The starting design is a helical minibinder of 68 residues, set against a putative N-acetyltransferase domain protein from Eubacteriales. The structures here are all modeled, so read every effect on binding as a prediction, not a measurement.

Target sequence: MQIKHFDTLPEDAVFIRKEVFVKEQGFKNEFDEKDNEAHFLVGYENGSPVATCRIFYDTAKSIYIFGRIAVLKPYRGTGLGSLLLTEAQSYVTAKNAAKIGISAQVRAAGFYETLGFVRQGEEYLEENCPHIYMEKTL

Starting binder sequence: GVEPSPEMRELFAKLPEKTQRMLRALQDPNIDVDPEDFKEFEALFKSMSPEQQAAWLELAQEAAAAQQ

Predicted starting complex, target first:
Amino acid sequence: MQIKHFDTLPEDAVFIRKEVFVKEQGFKNEFDEKDNEAHFLVGYENGSPVATCRIFYDTAKSIYIFGRIAVLKPYRGTGLGSLLLTEAQSYVTAKNAAKIGISAQVRAAGFYETLGFVRQGEEYLEENCPHIYMEKTL
Amino acid sequence: GVEPSPEMRELFAKLPEKTQRMLRALQDPNIDVDPEDFKEFEALFKSMSPEQQAAWLELAQEAAAAQQ
């Protein structure tokens, strides 16, 4: 998988987020104002966009937040999500990040734990989907 | 990766689809799994040796790749 970096929301990331979060998972409010201040990664297989994530800095928490982490359905289960987040971690490490935060869907918390994230606090609902905040110390 | 044994390959093939899906969910987000089932599965998976963990993940990756 070739990974590309973007400082503005690319059409390839919009496509993947619509396919995964809107069409597949049914979220209504997928895009938000953080998209105007975030860094984006898109992973490609044979020139086709297959995975994406978003990185923004939360000034209130003084932490980089990873979010909108998506792999297209035909490409899941082979570790492309892990590879993408490893690149995202390298990006924020180069910016001297001490920690990374994620508002994770609970069903995906096990995946983030394999990457060294630790659950923080209680579960909460977003659009009727259980979430939990997680952090990784670098 | 770790090369799974013939015994593990046979055992993987007999796993319920739900269990195979949870092994894939450890490696990528966005796989539809019941959160309570996945929490129990994760606890079981973490109790395994690193060698067993690696072998199960390799088998799940092979199965996912064959569906492409």
């Amino acid at each position: 998988m070739q990974i590309k970096h973007f400082d503005t929301l690319p059409e390839d990331a919009v496509f993947i987020r619509k396919e995964v979060f809107v069409k597949e998972q049914g979220f209504k409010n997928e895009f938000d104002e953080k998209d105007n201040e975030a860094h984006f990664l898109v992973g490609y297989e044979n020139g086709s966009p297959v995975a994406t994530c978003r990185i923004f800095y939360d000034t209130a928490k003084s932490i980089y937040i990873f979010g909108r982490i998506a792999v297209l359905k035909p490409y899941r289960g082979t570790g492309l999500g892990s590879l993408l987040l490893t690149e995202a971690q390298s990006y924020v490490t180069a910016k001297n990040a001490a920690k990374i935060g994620i508002s994770a869907q609970v069903r995906a918390a096990g995946f983030y734990e394999t990457l060294g994230f630790v659950r923080q606090g209680e579960e909460y609902l977003e659009e009727n989907c259980p979430h939990i905040y997680m952090e990784k110390t670098l | 990766g770790v090369e799974p044994s013939p015994e593990m390959r046979e055992l993987f093939a007999k796993l319920p689809e739900k269990t195979q899906r949870m092994l894939r969910a450890l490696q990528d987000p966005n796989i539809d799994v019941d959160p309570e089932d996945f929490k129990e599965f994760e606890a079981l998976f973490k109790s395994m040796s690193p060698e067993q963990q690696a072998a199960w993940l390799e088998l799940a990756q092979e199965a996912a790749a064959a569906q492409q």

The loop between the binder's second and third helices sits at the center of the interface. Its Asp28 hydrogen-bonds to the target backbone from Gly77 to Gly81, Pro29 rests against target Ile69, Val71 and Phe111, and Asn30 bonds to the backbone of target Ile69 and Val71. Around this loop, helix 2 meets target Gly77 and Thr114, helix 3 faces target Arg107, Gly110 and Glu113, and helix 4 covers target Gly77 and Thr78. Each round makes replacements in the best design so far.

What happens with arginine in place of Lys46 in helix 3 and valine in place of Ala60 in helix 4? The design ranks worse. The original residues only graze target Glu113 and Gly77, respectively. Arginine keeps the charge, while branched valine suits a helix less well than alanine, but the variant has no reliable pose and neither replacement can be singled out.

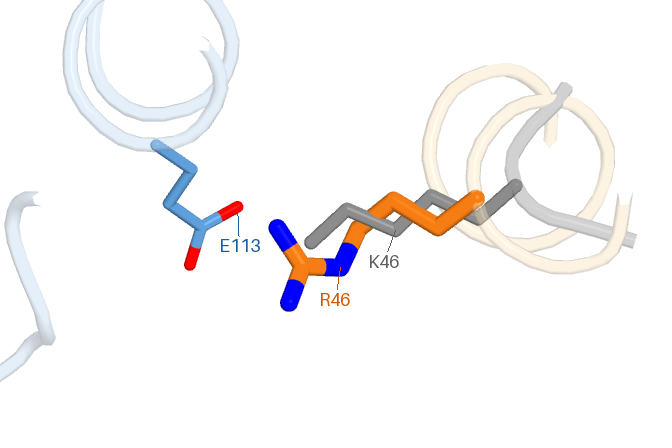
Arginine in place of Lys46 near target Glu113, with the old side chain gray, the new one orange and the target blue. Throughout, dashed lines are the polar contacts of just the one model drawn; some don't hold up in repeat predictions, and the text doesn't count them.

How does asparagine in place of Ala64, farther along helix 4, fare? Predicted binding is reduced. Ala64 lies against target Gly77, whose lack of a side chain allows a close approach. A larger, polar group probably fits poorly there, although the variant's placement is uncertain.

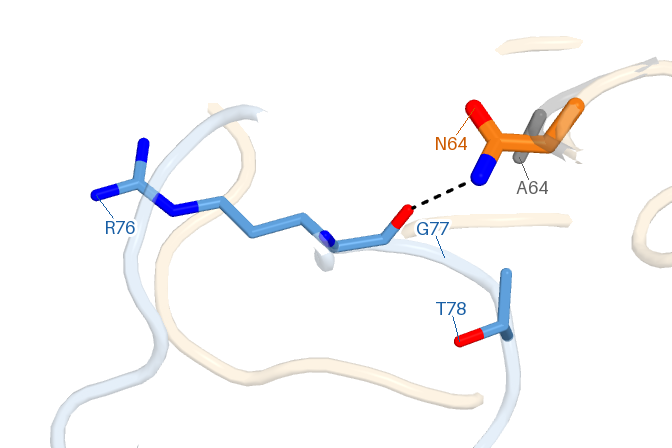
Asparagine in place of Ala64, with target Arg76, Gly77 and Thr78.

What about isoleucine in place of Leu26 in helix 2, with asparagine in place of Glu42 in helix 3? Predicted binding is essentially unchanged, and the pair is not kept. Isoleucine preserves leucine's packing and backbone hydrogen bond with target Thr114. Asparagine turns a close approach of like charges into a hydrogen bond with target Glu113, which looks attractive but brings the pair no net gain.

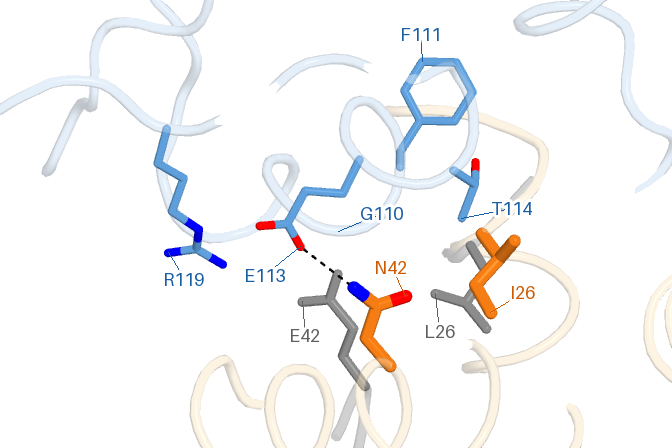
Asparagine in place of Glu42 and isoleucine in place of Leu26, with target Gly110, Glu113 and Thr114.

What comes of histidine in place of Asp32 in the central loop and aspartate in place of the terminal Gln68? The variant is predicted to bind worse, with no dependable pose. Asp32 forms a salt bridge with target Arg107, which a mostly neutral histidine is unlikely to maintain. Gln68 bonds to the backbone of target Pro74, and aspartate lacks its hydrogen-bond donor. Either loss could matter.

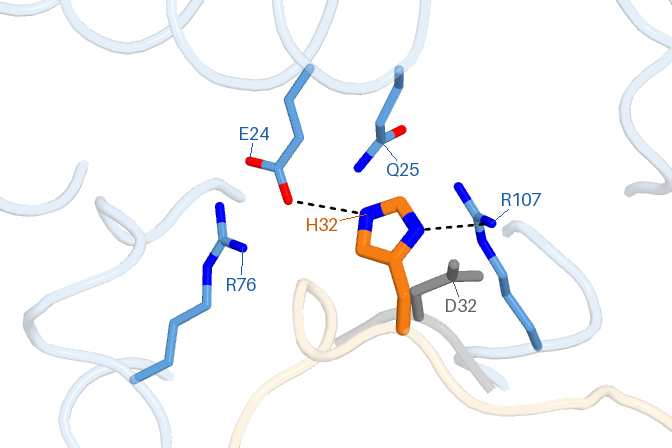
Histidine in place of Asp32, with target Glu24, Gln25, Arg76 and Arg107.

How does the central loop respond to leucine in place of Asn30 and isoleucine in place of Val33? Together they are predicted to be harmful. Val33 only brushes target Arg107, whereas Asn30 nestles against target Val20 and Arg76 and bonds to the target backbone. Leucine cannot make those side-chain hydrogen bonds, a plausible cost, though the variant has no trustworthy pose to confirm it.

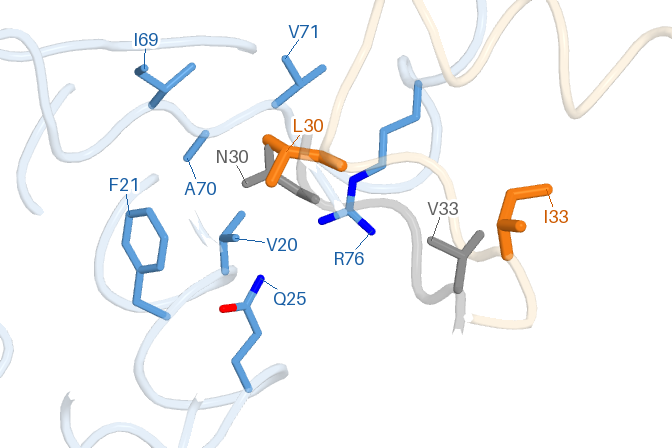
Leucine in place of Asn30 and isoleucine in place of Val33, with target Val20, Ile69, Val71 and Arg76.

And glutamate in place of Asp32, combined with glycine in place of Ala60? This ranks worse and cannot be placed with confidence. Glutamate keeps the charge that pairs with target Arg107 but holds it farther out. Glycine removes the methyl group near target Gly77 and may loosen helix 4. The two effects cannot be separated.

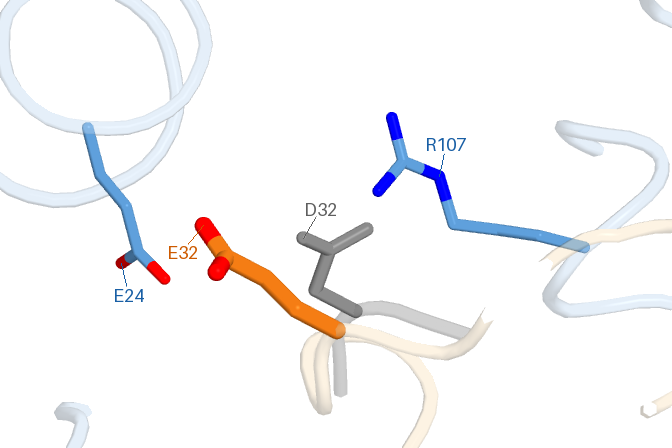
Glutamate in place of Asp32, with target Glu24 and Arg107.

What follows from serine in place of Ile31 in the central loop and methionine in place of Glu42? Predicted binding is improved, and both replacements are carried forward. Ile31 leans on target Arg76, while serine only skims target Arg76 and Arg107. Methionine removes the negative charge beside target Glu113 and settles against target Gly110. Elsewhere, binder Leu26 gains contact with target Gly110, and binder Pro29 with target Tyr112. Since the round with asparagine at position 42 also removed the charge without a net gain, methionine's nonpolar packing may be the difference, but serine could contribute too.

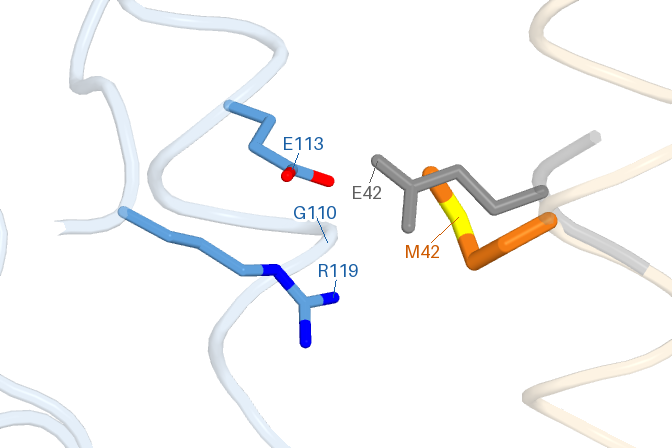
Methionine in place of Glu42, with target Gly110, Glu113 and Arg119.

What is the effect of glutamate in place of Pro29 and glycine in place of Lys46? The design ranks far worse and has no convincing pose. In the best design so far, Pro29 touches target Ile69, Phe111 and Tyr112, while Lys46 forms a salt bridge with target Glu113 despite lying near positive target Arg119. The pair probably puts a charge against a hydrophobic patch while giving up that bridge.

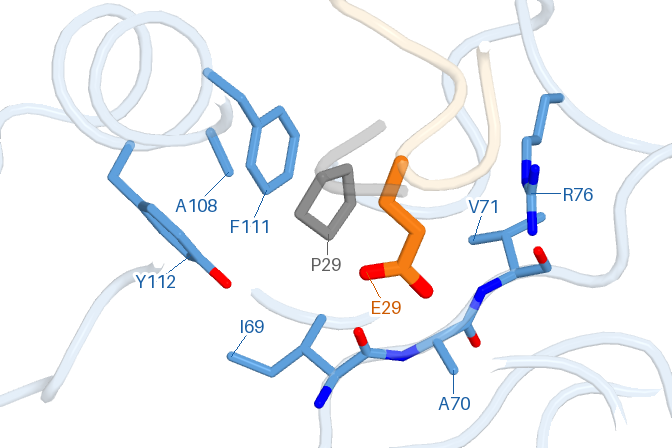
Glutamate in place of Pro29, overlaid on the earlier design's pose, with target Ile69, Phe111 and Tyr112.

How about phenylalanine in place of Gln27 in helix 2, along with glycine in place of Ala60? Predicted binding is sharply reduced. Gln27 now lies against target Gly77 and bonds to the backbone of target Gly79, with Ala60 at the fringe of the same loop. A rigid ring may be too bulky here, and glycine may weaken helix 4, but the variant's position is too uncertain to tell.

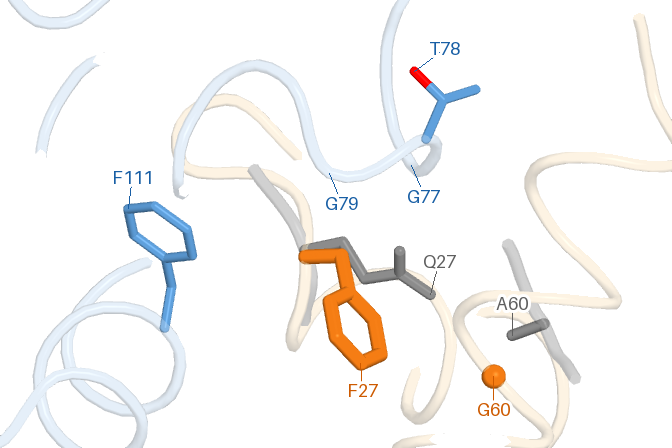
Phenylalanine in place of Gln27 and glycine in place of Ala60, with target Gly77, Thr78, Gly79 and Phe111.

What if the binder has asparagine in place of Gln27 and, in helix 4, lysine in place of Gln61? It is predicted to bind better and becomes the best design so far. Asparagine stays against target Gly77 but drops the bond to Gly79, and lysine rests on target Thr78 as glutamine does. Binder Pro29 regains target Val71, while binder Asp28 loses its contact with that residue and its bonds to the backbone of target Gly77 and Gly81. These mixed shifts do not readily explain the gain.

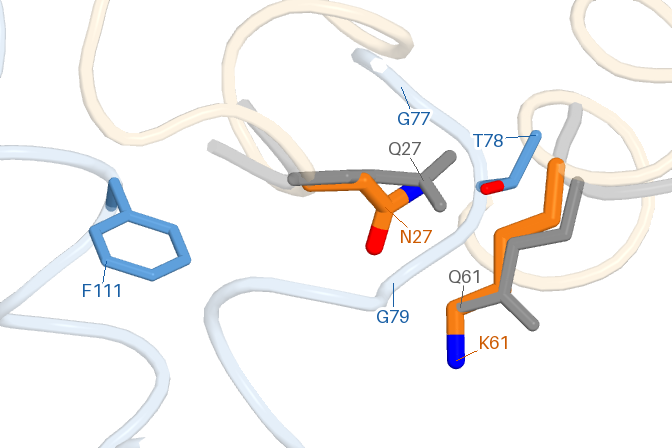
Asparagine in place of Gln27 and lysine in place of Gln61, with target Gly77, Thr78 and Gly79.

What does tyrosine in place of Asn27 do on its own? It is predicted to be severely damaging. Asparagine fits against target Gly77, whereas the tyrosine variant finds no reliable seat. Taken with the phenylalanine round, this suggests there is little room for an aromatic ring beside the target's glycine-rich loop.

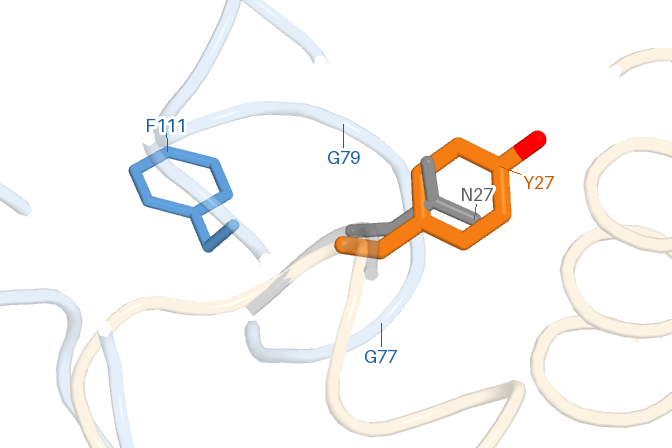
Tyrosine in place of Asn27, with target Gly77, Gly79 and Phe111.

Where do aspartate in place of Asn30 and alanine in place of Ser31 leave the design? It ranks far worse, with its pose in doubt. Ser31 has only glancing contact with target Arg107, but Asn30 bonds to the backbone of target Ile69 and Val71. Aspartate has a similar shape without the amide donor, so it may hold a negative charge near backbone carbonyls. A cost from alanine cannot be excluded.

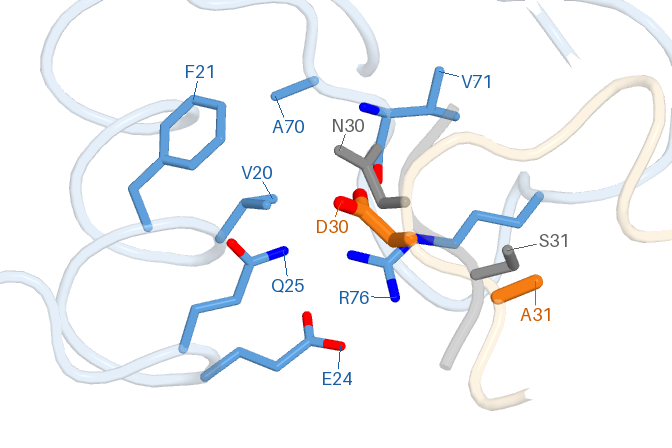
Aspartate in place of Asn30 and alanine in place of Ser31, overlaid on the earlier design's pose, with target Val20, Ala70, Val71 and Arg76.

What about glutamate in place of Pro29 alone? Predicted binding is greatly reduced, so this replacement needs no change at binder Lys46 to do harm. Proline now contacts target Ile69, Val71, Gly81 and Phe111. No credible pose emerges for the variant, but glutamate likely sacrifices both that nonpolar fit and proline's restraint on the loop.

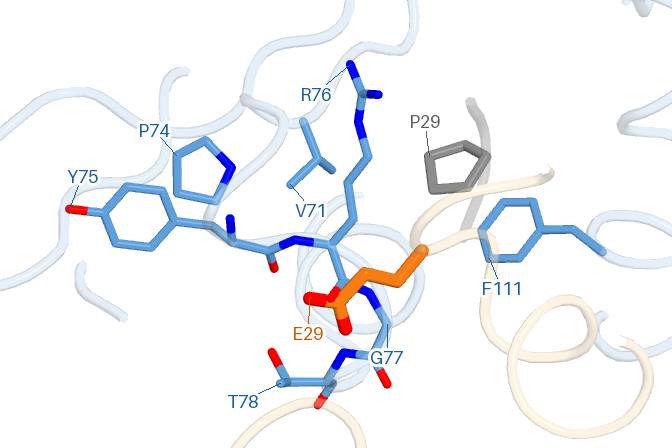
Glutamate in place of Pro29, overlaid on the earlier design's pose, with target Val71, Arg76 and Phe111.

How does helix 3 take glutamine in place of Phe38? The replacement is predicted to be advantageous, and it is kept. Phenylalanine simply lies against target Gly110, whereas glutamine hydrogen-bonds to the backbone of target Arg107 and Gly110. Binder Pro35 also recovers a contact with target Arg107. Backbone groups near the start of this target helix appear to be accessible, which would favor an amide over a ring.

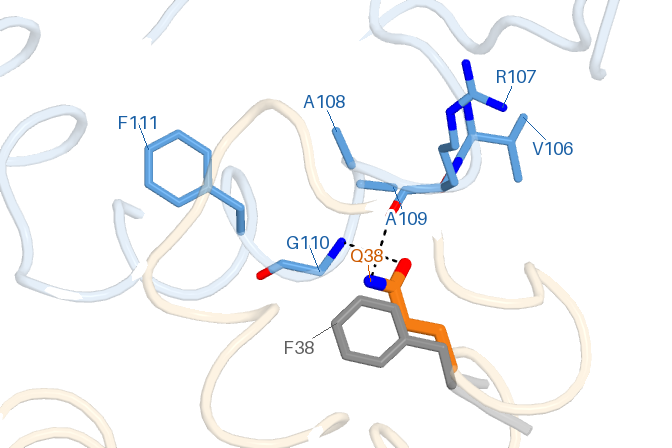
Glutamine in place of Phe38, with target residues Val106 through Phe111.

What happens with glutamate in place of Asn30? It is predicted to be tolerated, ranking about the same, so asparagine stays. Glutamate gives up the backbone bonds to target Ile69 and Val71 and the packing with target Val20 and Ala70, but forms a salt bridge with target Arg76. Binder Pro29 loses touch with target Ile69 and Val71, while binder Leu26 gains a hydrogen bond to target Thr114 and binder Asn27 gains bonds to target Gly77 and Ser82. Glutamate's reach may permit a trade that shorter aspartate and nonpolar leucine cannot make.

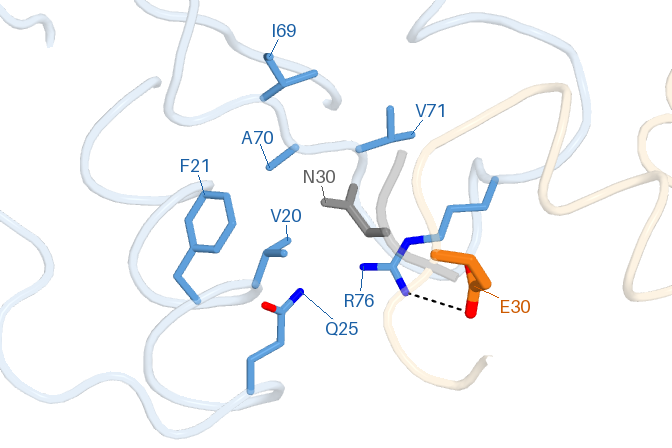
Glutamate in place of Asn30, with target Val20, Ile69, Val71 and Arg76.

And histidine in place of Ala60? The variant is predicted to bind far worse and lacks a dependable pose. Alanine hardly meets target Gly77, so lost contact explains little. More likely, the ring needs space that the close approach of helix 4 does not leave.

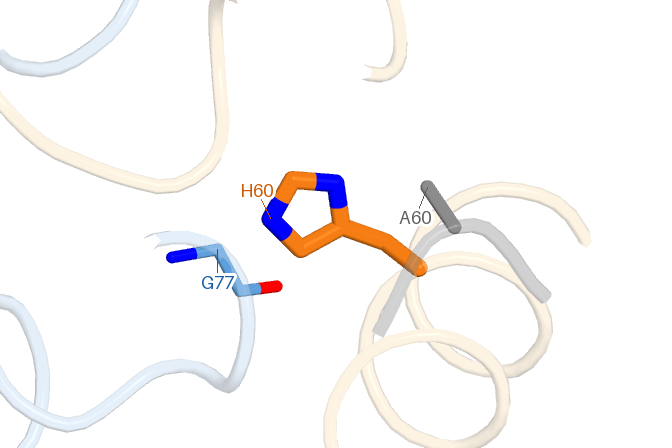
Histidine in place of Ala60, overlaid on the earlier design's pose, with target Gly77.

The best design overall has asparagine in place of Gln27, serine in place of Ile31, glutamine in place of Phe38, methionine in place of Glu42 and lysine in place of Gln61. It ranks far better than the start, and its interface is predicted with confidence.

Final binder sequence: GVEPSPEMRELFAKLPEKTQRMLRALNDPNSDVDPEDQKEFMALFKSMSPEQQAAWLELAKEAAAAQQ

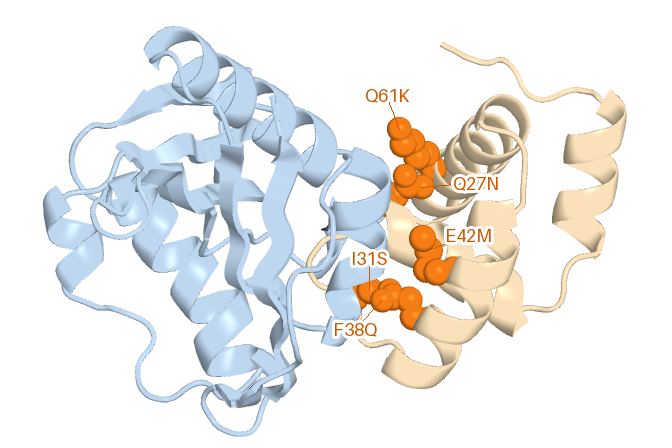
The final complex, with the target pale blue, the binder pale orange and the side chains that differ from the start as orange spheres.

For this target, the predictions favor a central binder loop with Pro29 on the hydrophobic patch of target Ile69, Val71 and Phe111, and Asn30 bonding to the neighboring backbone. Glutamate is a comparable option at position 30, pairing with target Arg76. In helix 3, they favor a hydrogen-bonding amide at position 38, the only gain traced to a single replacement. Nonpolar Met42 against target Gly110, compact Asn27 against target Gly77, Ser31 and Lys61 are each supported only as half of a pair. Binder Leu26 adds packing on target Gly110 and Thr114, and binder Lys46 supplies a salt bridge to target Glu113.

The predictions argue against a negative charge at binder position 29 and aromatic rings at 27. Less certainly, because those rounds paired replacements, they disfavor leucine or aspartate at 30 and the changes tried at Asp32, Lys46 and Gln68. Where helix 4 passes target Gly77, they favor small, helix-friendly alanine at both 60 and 64, since every variant with a larger residue there, or with glycine at 60, ranks worse.